# Swaps in an antibody Fv against a cyanobacterial winged helix domain

The target was a winged helix-turn-helix domain-containing protein from Cyanophyceae.

Target sequence: MTYIKIITPTPGLNTKERVLQIIENRETGITIKEMSQKVNRPVSMLQICLKQLISAKKVRARKSKVSNNLIYYPRTN

Starting Fv, numbered sequentially along each chain: VH: QVQLQESGPGLVKPSETLSLTCTVSGGSIRNYELSWVRQPPGKGLEWIGYIFDSGITNYNPSLKSRLTISVDMSKSQFSLTLSSATAADTAVYYCAREDSPSLSDRLAYWGQGTLVTVSS VL: DIVMTQSPLSLPVTPGEPASISCRSSQSLVFIDGDNFLAWYLQKPGQSPQLLIYLASDRASGVPDRFSGSGSGTDFTLKISRVEAEDVGVYYCMQALQAPYTFGQGTRLEIK

Computed backbone of the complex, before any changes:
């Protein structure tokens, strides 16, 4: 039985939905590094998702006072 | 309901230290941007600086060499000292807090203000 | 420092009429996520400043819907659709994009 050990799932339409769900469940905010620990996708794909969610007015970003890294929050209008 | 109240001496002699305390009640100071703003009589508003409970501060450069802002979590207070006071420091001093933790986009809650006069 | 410039500095209005106040910043107030870090405050006679508008266009809790904010980048406007006697005071815009945070000079709104 020949078997490819490194079968990665095709990135689906739900990656952006998963990213949004994680952000919406964390009112205190999340960094890209923390997001990468929760979602098994390349950081470059997560950055695209975040950019799309910001453009769609679903997410906002703030600069950390400690690290200057971006922190992503749900947009709670 | 969040309330802020300034306290401290209303009269300060020139060259001495101006010292004020803000007491926050009805809400938390944890992870909030805690600010001081002043207004000389008949004039506009001037931002002094802020502090977080972590101790991170940011000071108006015009005041930075004389300014210290501190926080006391156990008393739910944050304080302002401004050394080497001059008549130019005569103002109503306000403390303020943001609405949502760490968003840093608005000063939603303000104290009533306290006049500090620097005079011989 | 970001300089905030308001106009007019004095604004007499007739009750029931609209009012408009302009605020311009010396630099863009747009953050990377598209938010404009511009707030409007009202200081009624003898009172502390109170927040009216944040992020250029969002009304603070309890602020009547006759107050609206608009604008982006460097040009911002506060509008009052029908001025009431309780709206008298000095209006300040403030930027919170970068320290030091800075206020406009204030616009004194008076009923005539």

All structures and binding changes were predicted by computation, and none was checked by experiment.

## Candidate 1

Swapping heavy-chain Ile56 to Gln and light-chain Ile32 to Trp sharply decreased predicted affinity. In the starting design, Ile56 in CDR-H2 had packed against target Lys65 and Val66, and Ile32 in CDR-L1 against target Leu70. The candidate could not be placed reliably on the target. A bulky indole may have fitted poorly beside Leu70, or glutamine may have suited the Val66 loop less well. The starting design remained the working design.

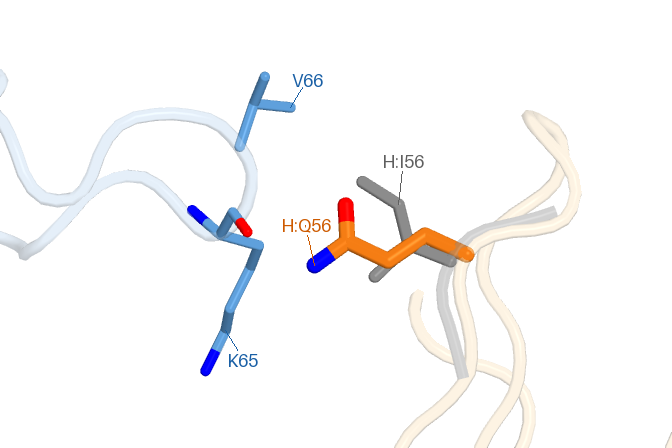
Heavy-chain Ile56 to Gln is overlaid on the earlier pose near target Lys65 and Val66, with the old side chain gray, the new one orange and target residues blue. Throughout, dashed lines are the polar contacts of just the one model drawn; the text counts only contacts that most of the models share.

## Candidate 2

With light-chain Phe31 to Ile and Asp35 to Glu, the candidate ranked far lower and was dropped. Both positions lie in CDR-L1, where Phe31 had rested on target Ala61, Arg62 and Leu70, and Asp35 had formed salt bridges with target Arg62 and Arg75. No dependable pose emerged. Glutamate preserved the charge, which suggests that the reach of the acid, the flat ring at position 31, or both mattered.

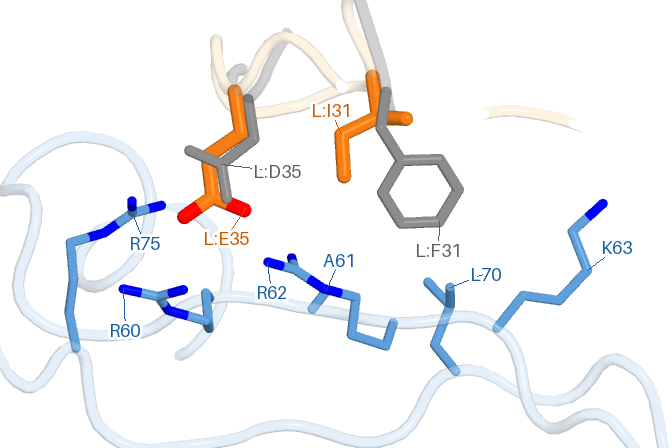
Light-chain Phe31 to Ile and Asp35 to Glu are overlaid on the earlier pose near target Ala61, Arg62, Leu70 and Arg75.

## Candidate 3

Heavy-chain Arg30 to Ser and Ile56 to Thr increased predicted affinity. Position 30 in CDR-H1 made no lasting contact before or after. Thr56, branched like isoleucine but smaller, still packed on target Val66 while giving up Lys65, and heavy-chain Phe52 extended its packing from Lys65 to Val66. Better seating of the ring may have helped, as may the removal of a positive charge from a binder facing a basic surface. Both swaps entered the working design.

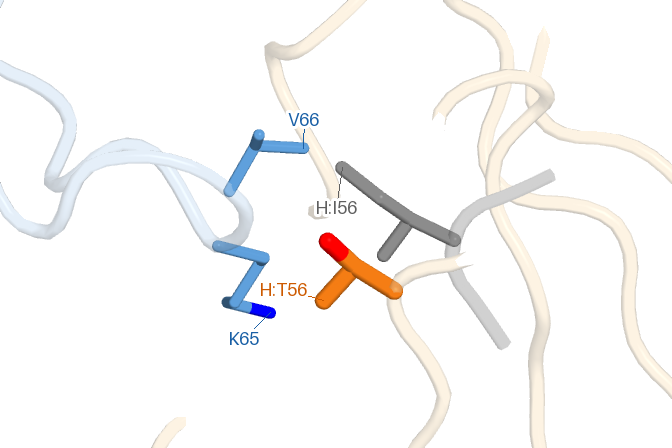
Heavy-chain Ile56 to Thr is shown with target Lys65 and Val66.

## Candidate 4

Heavy-chain Glu33 to Ser, combined with light-chain Asp35 to Ser, was predicted to destabilize the complex severely. In the working design, Glu33 in CDR-H1 paired with target Lys65, and Asp35 with target Arg60, Arg62 and Arg75. Short, neutral serines cannot form such salt bridges, a plausible reason why the binding mode became uncertain. Neither swap was kept.

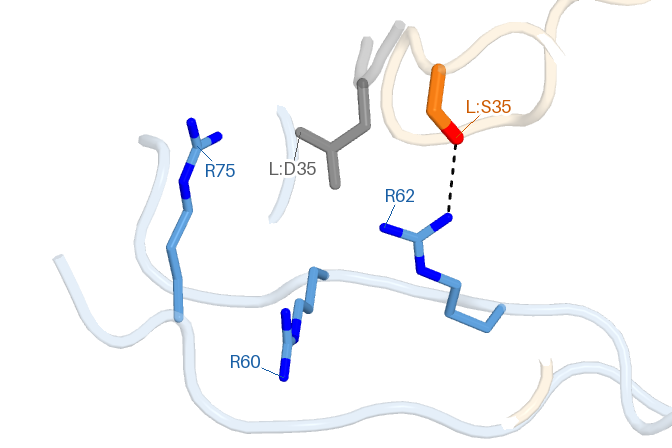
Light-chain Asp35 to Ser is shown with target Arg60, Arg62 and Arg75.

## Candidate 5

Four light-chain swaps, Phe31 to Tyr, Asp33 to Ser, Asp35 to Arg and Tyr101 to Val, gave a much poorer predicted binder, which was discarded. Asp33 had packed on target Ile54, Arg60 and Ala61, hydrogen-bonded to the Ala61 backbone and formed salt bridges with Arg62 and Arg75. Tyr101 in CDR-L3 had hydrogen-bonded to target Lys65. No reliable pose was found. Removing both aspartates and introducing an arginine probably turned attraction to the target's arginines into repulsion, although the other swaps may have contributed.

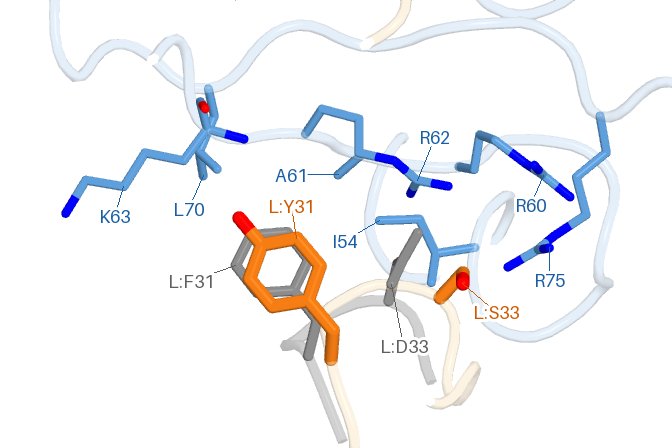
Light-chain Phe31 to Tyr and Asp33 to Ser are overlaid on the earlier pose near target Ile54, Ala61, Arg62, Leu70 and Arg75.

## Candidate 6

Heavy-chain Leu107 to Phe and light-chain Tyr101 to Asp were together predicted to boost binding, and both were carried forward. Position 107 in CDR-H3 had no consistent target contact as either residue. Asp101 lost the tyrosine's hydrogen bond to target Lys65 and formed nothing stable in its place, so that bond appeared dispensable. The contacts did not explain the gain.

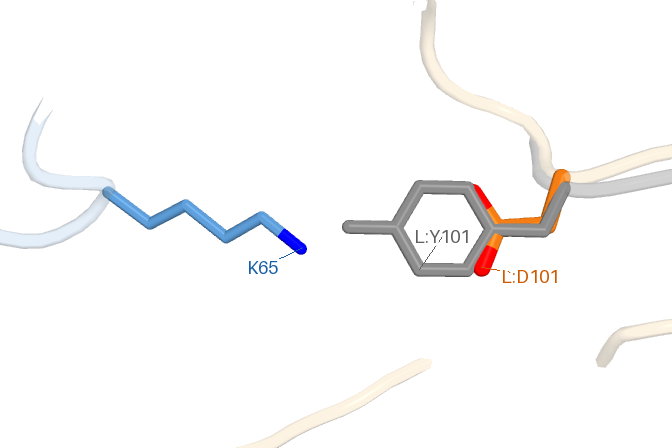
Light-chain Tyr101 to Asp is shown with target Lys65.

## Candidate 7

Predicted affinity fell steeply with heavy-chain Ser102 to Val and Leu103 to Gln plus light-chain Asp33 to Gln and Gly34 to Asp. In CDR-H3, Ser102 and Leu103 had both packed on target Tyr73, and the Leu103 backbone had hydrogen-bonded to Arg62. The candidate had no trustworthy pose. Gln33 lacked the charge for pairing with target Arg62 and Arg75, and replacing Gly34, which made no steady contact, may have strained the turn between Asp33 and Asp35. The working design was unchanged.

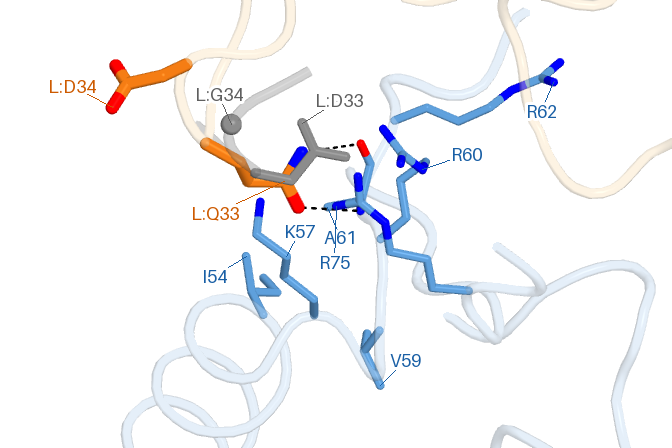
Light-chain Asp33 to Gln and Gly34 to Asp are shown with target Ile54, Arg60, Ala61, Arg62 and Arg75.

## Candidate 8

Heavy-chain Tyr32 to Gln, Asp53 to Asn and Arg106 to Ala, with the light-chain reversion Asp101 to Tyr, ranked higher and became the working design. None of the three heavy-chain positions held a steady contact on either side of the change. The restored Tyr101 only grazed target Lys65, and heavy-chain Tyr50 stopped packing on that lysine. Arg106 had lain near target Arg60 in the starting design, so its removal may have eased repulsion, but the contacts gave no clear explanation.

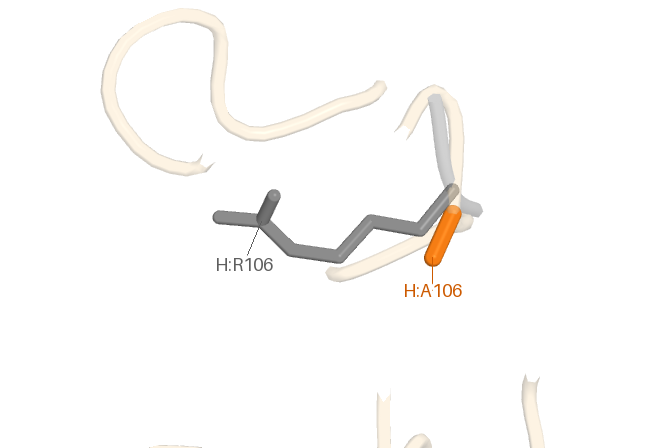
Heavy-chain Arg106 to Ala is shown, with no target residue near enough to be drawn.

## Candidate 9

Heavy-chain Glu33 to Asp and light-chain Phe37 to Leu were predicted to diminish binding greatly and were not adopted. Glu33 had both packed against target Lys65 and paired with its charge, while Phe37 in CDR-L1 had packed on target Arg62. The new pose was too uncertain to interpret. A shorter acid may have fallen short of the lysine, and leucine offered no aromatic face to the arginine.

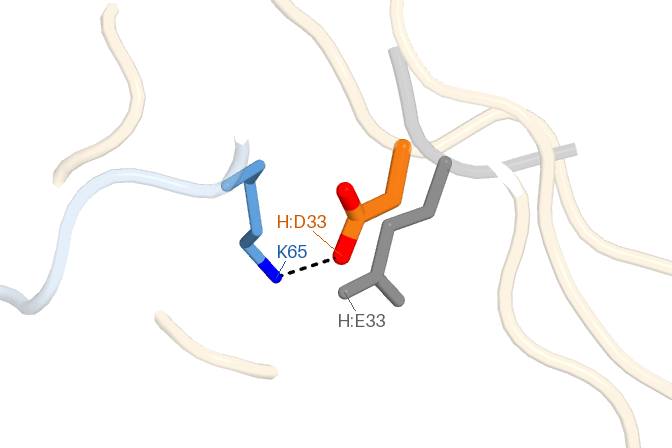
Heavy-chain Glu33 to Asp is shown with target Lys65.

## Candidate 10

Heavy-chain Leu103 to Met, with light-chain Ile32 to Phe, Asp33 to Leu and Phe37 to Tyr, ranked far below the working design and was set aside. The binder shifted on the target. Leu33 lost the aspartate's polar contacts and merely brushed target Lys51 and Ile54, while light-chain Asp35 lost its bridge to Arg62. Met103 gave up target Arg62 and Tyr73 and scarcely reached Arg60.

New contacts did form. Phe32 packed on target Ile54 as well as Leu70, and Tyr37 hydrogen-bonded to Arg60 and the Ala61 backbone. Heavy-chain Asp105 paired with Arg62, and light-chain Asp58 with Arg75. These apparently could not replace the original CDR-L1 network.

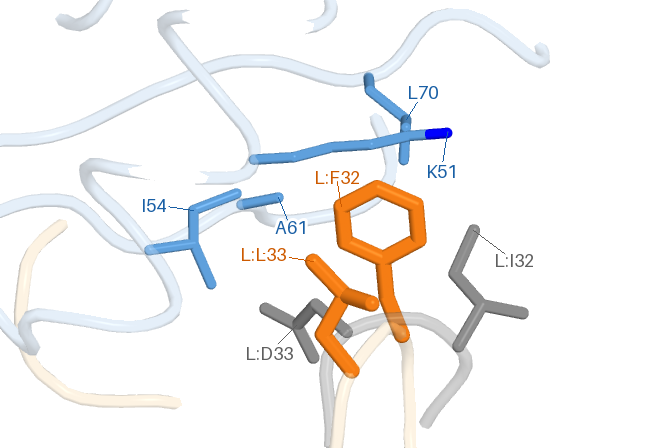
Light-chain Asp33 to Leu and Ile32 to Phe are shown near target Lys51, Ile54, Ala61 and Leu70, with the old binder overlaid on the new pose.

## Candidate 11

A large decrease in predicted affinity followed light-chain Phe37 to Asn and Tyr101 to Arg. Asn37 no longer packed on target Arg62, and Arg101 put a positive charge close to target Lys65. Heavy-chain Leu103 also lost its packing on Arg62 and Tyr73, though its backbone gained a hydrogen bond to Arg60. Reduced cover for Arg62 and repulsion at Lys65 were both plausible causes. The working design stood.

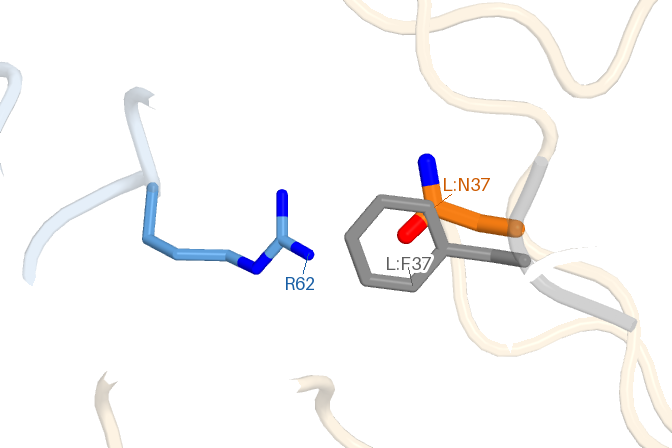
Light-chain Phe37 to Asn is shown with target Arg62.

## Candidate 12

Light-chain Phe31 to Tyr and Asp35 to Gln produced a far poorer predicted binder, and neither was retained. The model gave no credible pose. Glutamine can form hydrogen bonds but could not reproduce the aspartate's salt bridges to target Arg62 and Arg75. The added hydroxyl at position 31 may also have fitted badly where the ring had met target Ala61, Arg62 and Leu70.

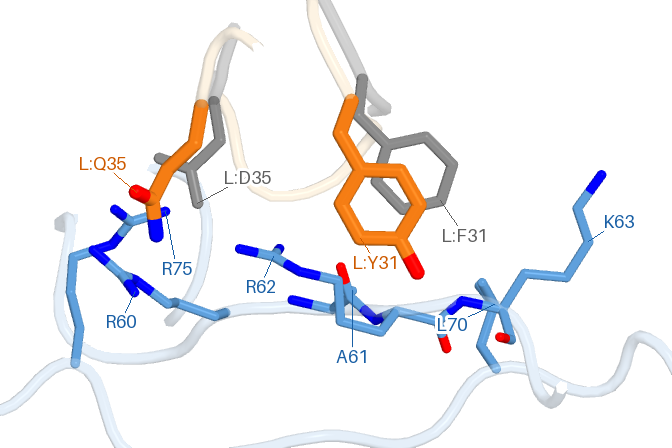
Light-chain Phe31 to Tyr and Asp35 to Gln are overlaid on the earlier pose near target Ala61, Arg62, Leu70 and Arg75.

## Candidate 13

Heavy-chain Phe52 to Tyr and Leu103 to Val, alongside light-chain Ile32 to Glu and Leu55 to Phe, were predicted to destabilize the complex substantially. Tyr52 preserved the packing on target Lys65 and Val66. Val103 kept its contacts with Arg62 and Tyr73 but lost Arg60, against which Phe55 in CDR-L2 now packed. Glu32 made only glancing contact with target Leu70, and the unchanged light-chain Asp33 lost its salt bridge and backbone hydrogen bond to Arg75. Much of the interface survived, so these local losses may have been costly. The candidate was dropped.

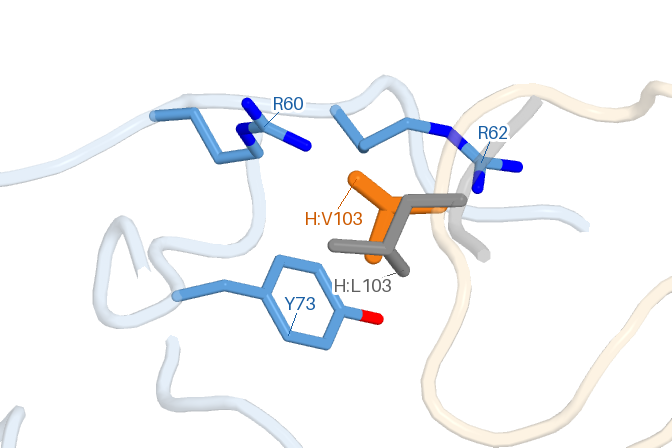
Heavy-chain Leu103 to Val is shown with target Arg60, Arg62 and Tyr73.

## Candidate 14

The candidate carrying heavy-chain Ser102 to Gln and Leu103 to Tyr with light-chain Phe31 to Tyr and Asp33 to Leu ranked much lower and was not kept. Ser102 had only skimmed target Arg60, but the other three residues had all contacted target Arg62. No reliable placement was obtained. Leucine resembles aspartate in shape yet lacks its charge and hydrogen-bonding groups, and the two tyrosines may have crowded the site.

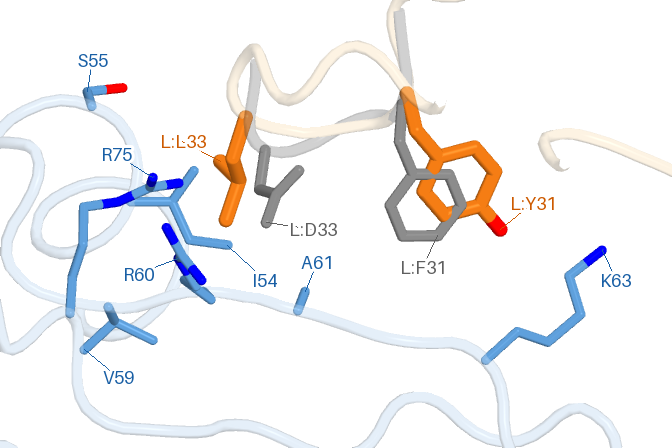
Light-chain Asp33 to Leu and Phe31 to Tyr are overlaid on the earlier pose near target Ile54, Arg60, Ala61 and Arg75.

## Candidate 15

Heavy-chain Phe52 to Asp and Leu103 to Ile greatly decreased predicted affinity, leaving the working design in place. Asp52 hardly touched target Val66 and formed no salt bridge with Lys65, on which heavy-chain Tyr50 now packed. Ile103 retained the backbone hydrogen bond to target Arg62 but lost the packing on Arg60, Arg62 and Tyr73. The result suggested that an extra acid was no substitute for well-fitted nonpolar surface, even on this basic target.

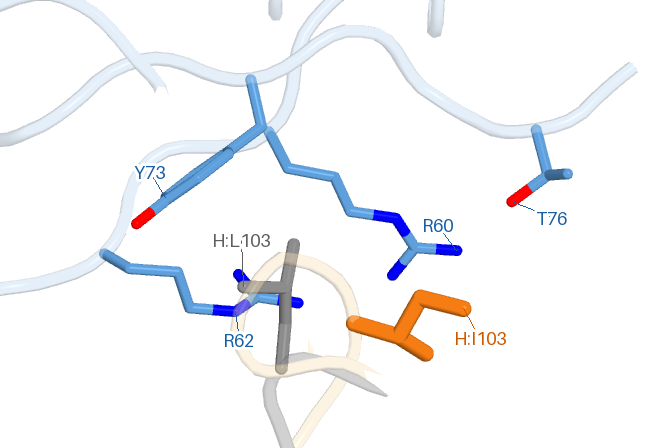
Heavy-chain Leu103 to Ile is shown with target Arg60, Arg62 and Tyr73.

## Candidate 16

Heavy-chain Glu33 to Ser and Thr56 to Ile, with light-chain Asp33 to Arg and Asp35 to Tyr, were predicted to diminish binding severely and were discarded. The pose was unresolved. Three acids that had paired with target Lys65, Arg62 and Arg75 were removed, one of them for a like charge. This seemed a likelier cause than restoring Ile56, since Thr56 had only brushed target Lys65 and Val66 and the starting design had accommodated isoleucine.

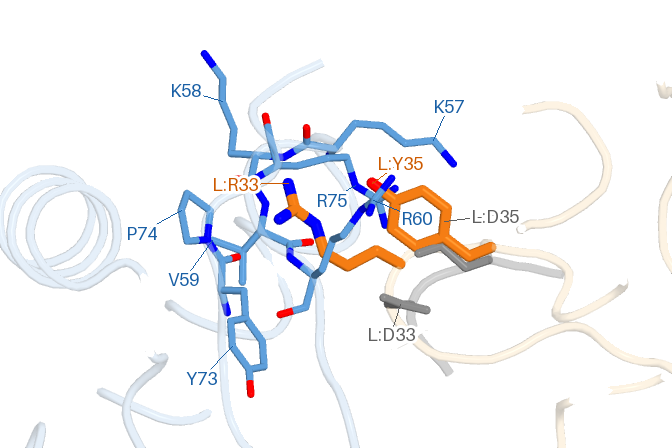
Light-chain Asp33 to Arg and Asp35 to Tyr are overlaid on the earlier pose near target Arg60, Tyr73 and Arg75.

## Candidate 17

Heavy-chain Leu103 to Phe, plus light-chain Ile32 to Leu, Asp35 to Ser and Tyr101 to Leu, gave a much poorer predicted binder and was not carried forward. No convincing pose was found. Ser35 lacked the charge to pair with target Arg62 and Arg75, and Phe103 may have fitted poorly among Arg60, Arg62 and Tyr73. The other two swaps altered residues that had packed on target Leu70 and grazed Lys65.

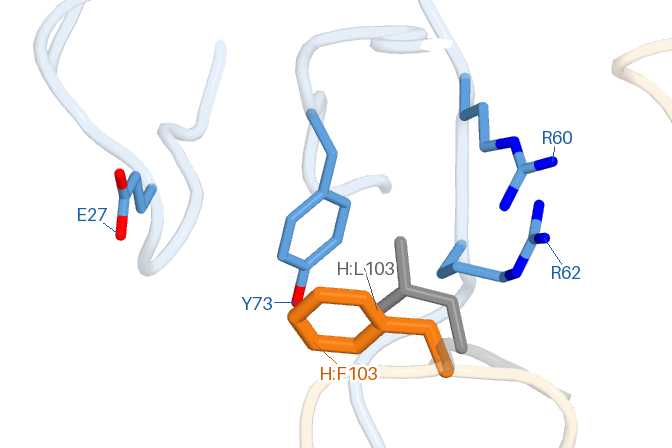
Heavy-chain Leu103 to Phe is overlaid on the earlier pose near target Arg60, Arg62 and Tyr73.

## Final design

Candidate 8 was the best overall, ranking far above the starting design with a confidently predicted interface. It carried heavy-chain Arg30 to Ser, Tyr32 to Gln, Asp53 to Asn, Ile56 to Thr, Arg106 to Ala and Leu107 to Phe. Its light chain matched the starting sequence.

Final sequence: VH: QVQLQESGPGLVKPSETLSLTCTVSGGSISNQELSWVRQPPGKGLEWIGYIFNSGTTNYNPSLKSRLTISVDMSKSQFSLTLSSATAADTAVYYCAREDSPSLSDAFAYWGQGTLVTVSS VL: DIVMTQSPLSLPVTPGEPASISCRSSQSLVFIDGDNFLAWYLQKPGQSPQLLIYLASDRASGVPDRFSGSGSGTDFTLKISRVEAEDVGVYYCMQALQAPYTFGQGTRLEIK

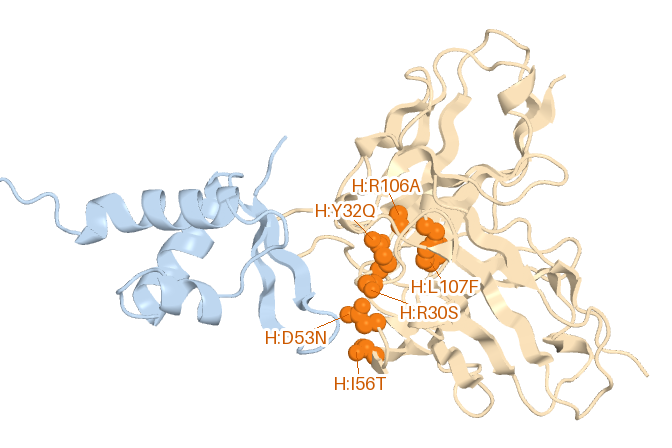
The final complex is shown with the target pale blue, the binder pale orange and side chains that differ from the start as orange spheres.

## What the predictions favored

The predictions favored acids positioned against the target's basic strand and loop residues. Light-chain Asp33 and Asp35 paired with target Arg62 and Arg75, and heavy-chain Glu33 and Asp105 with Lys65. Every candidate that altered Asp33, Asp35 or Glu33 ranked far lower, even when charge was conserved, although each carried other swaps too.

Around these salt bridges, the favored side chains were nonpolar and closely fitted: light-chain Phe31 on target Ala61, Arg62 and Leu70, Ile32 on Leu70 and Phe37 on Arg62, with heavy-chain Phe52 on Lys65 and Val66 and Leu103 on Arg60, Arg62 and Tyr73. No swap was tested alone, so these preferences remained inferences.

The predictions argued against removing the paired acids, reshaping the packing residues or placing positive charge near target Arg62, Arg75 or Lys65. They favored keeping this core intact and varying its margins, where the retained swaps included a smaller residue at heavy-chain position 56 and the removal of two arginines.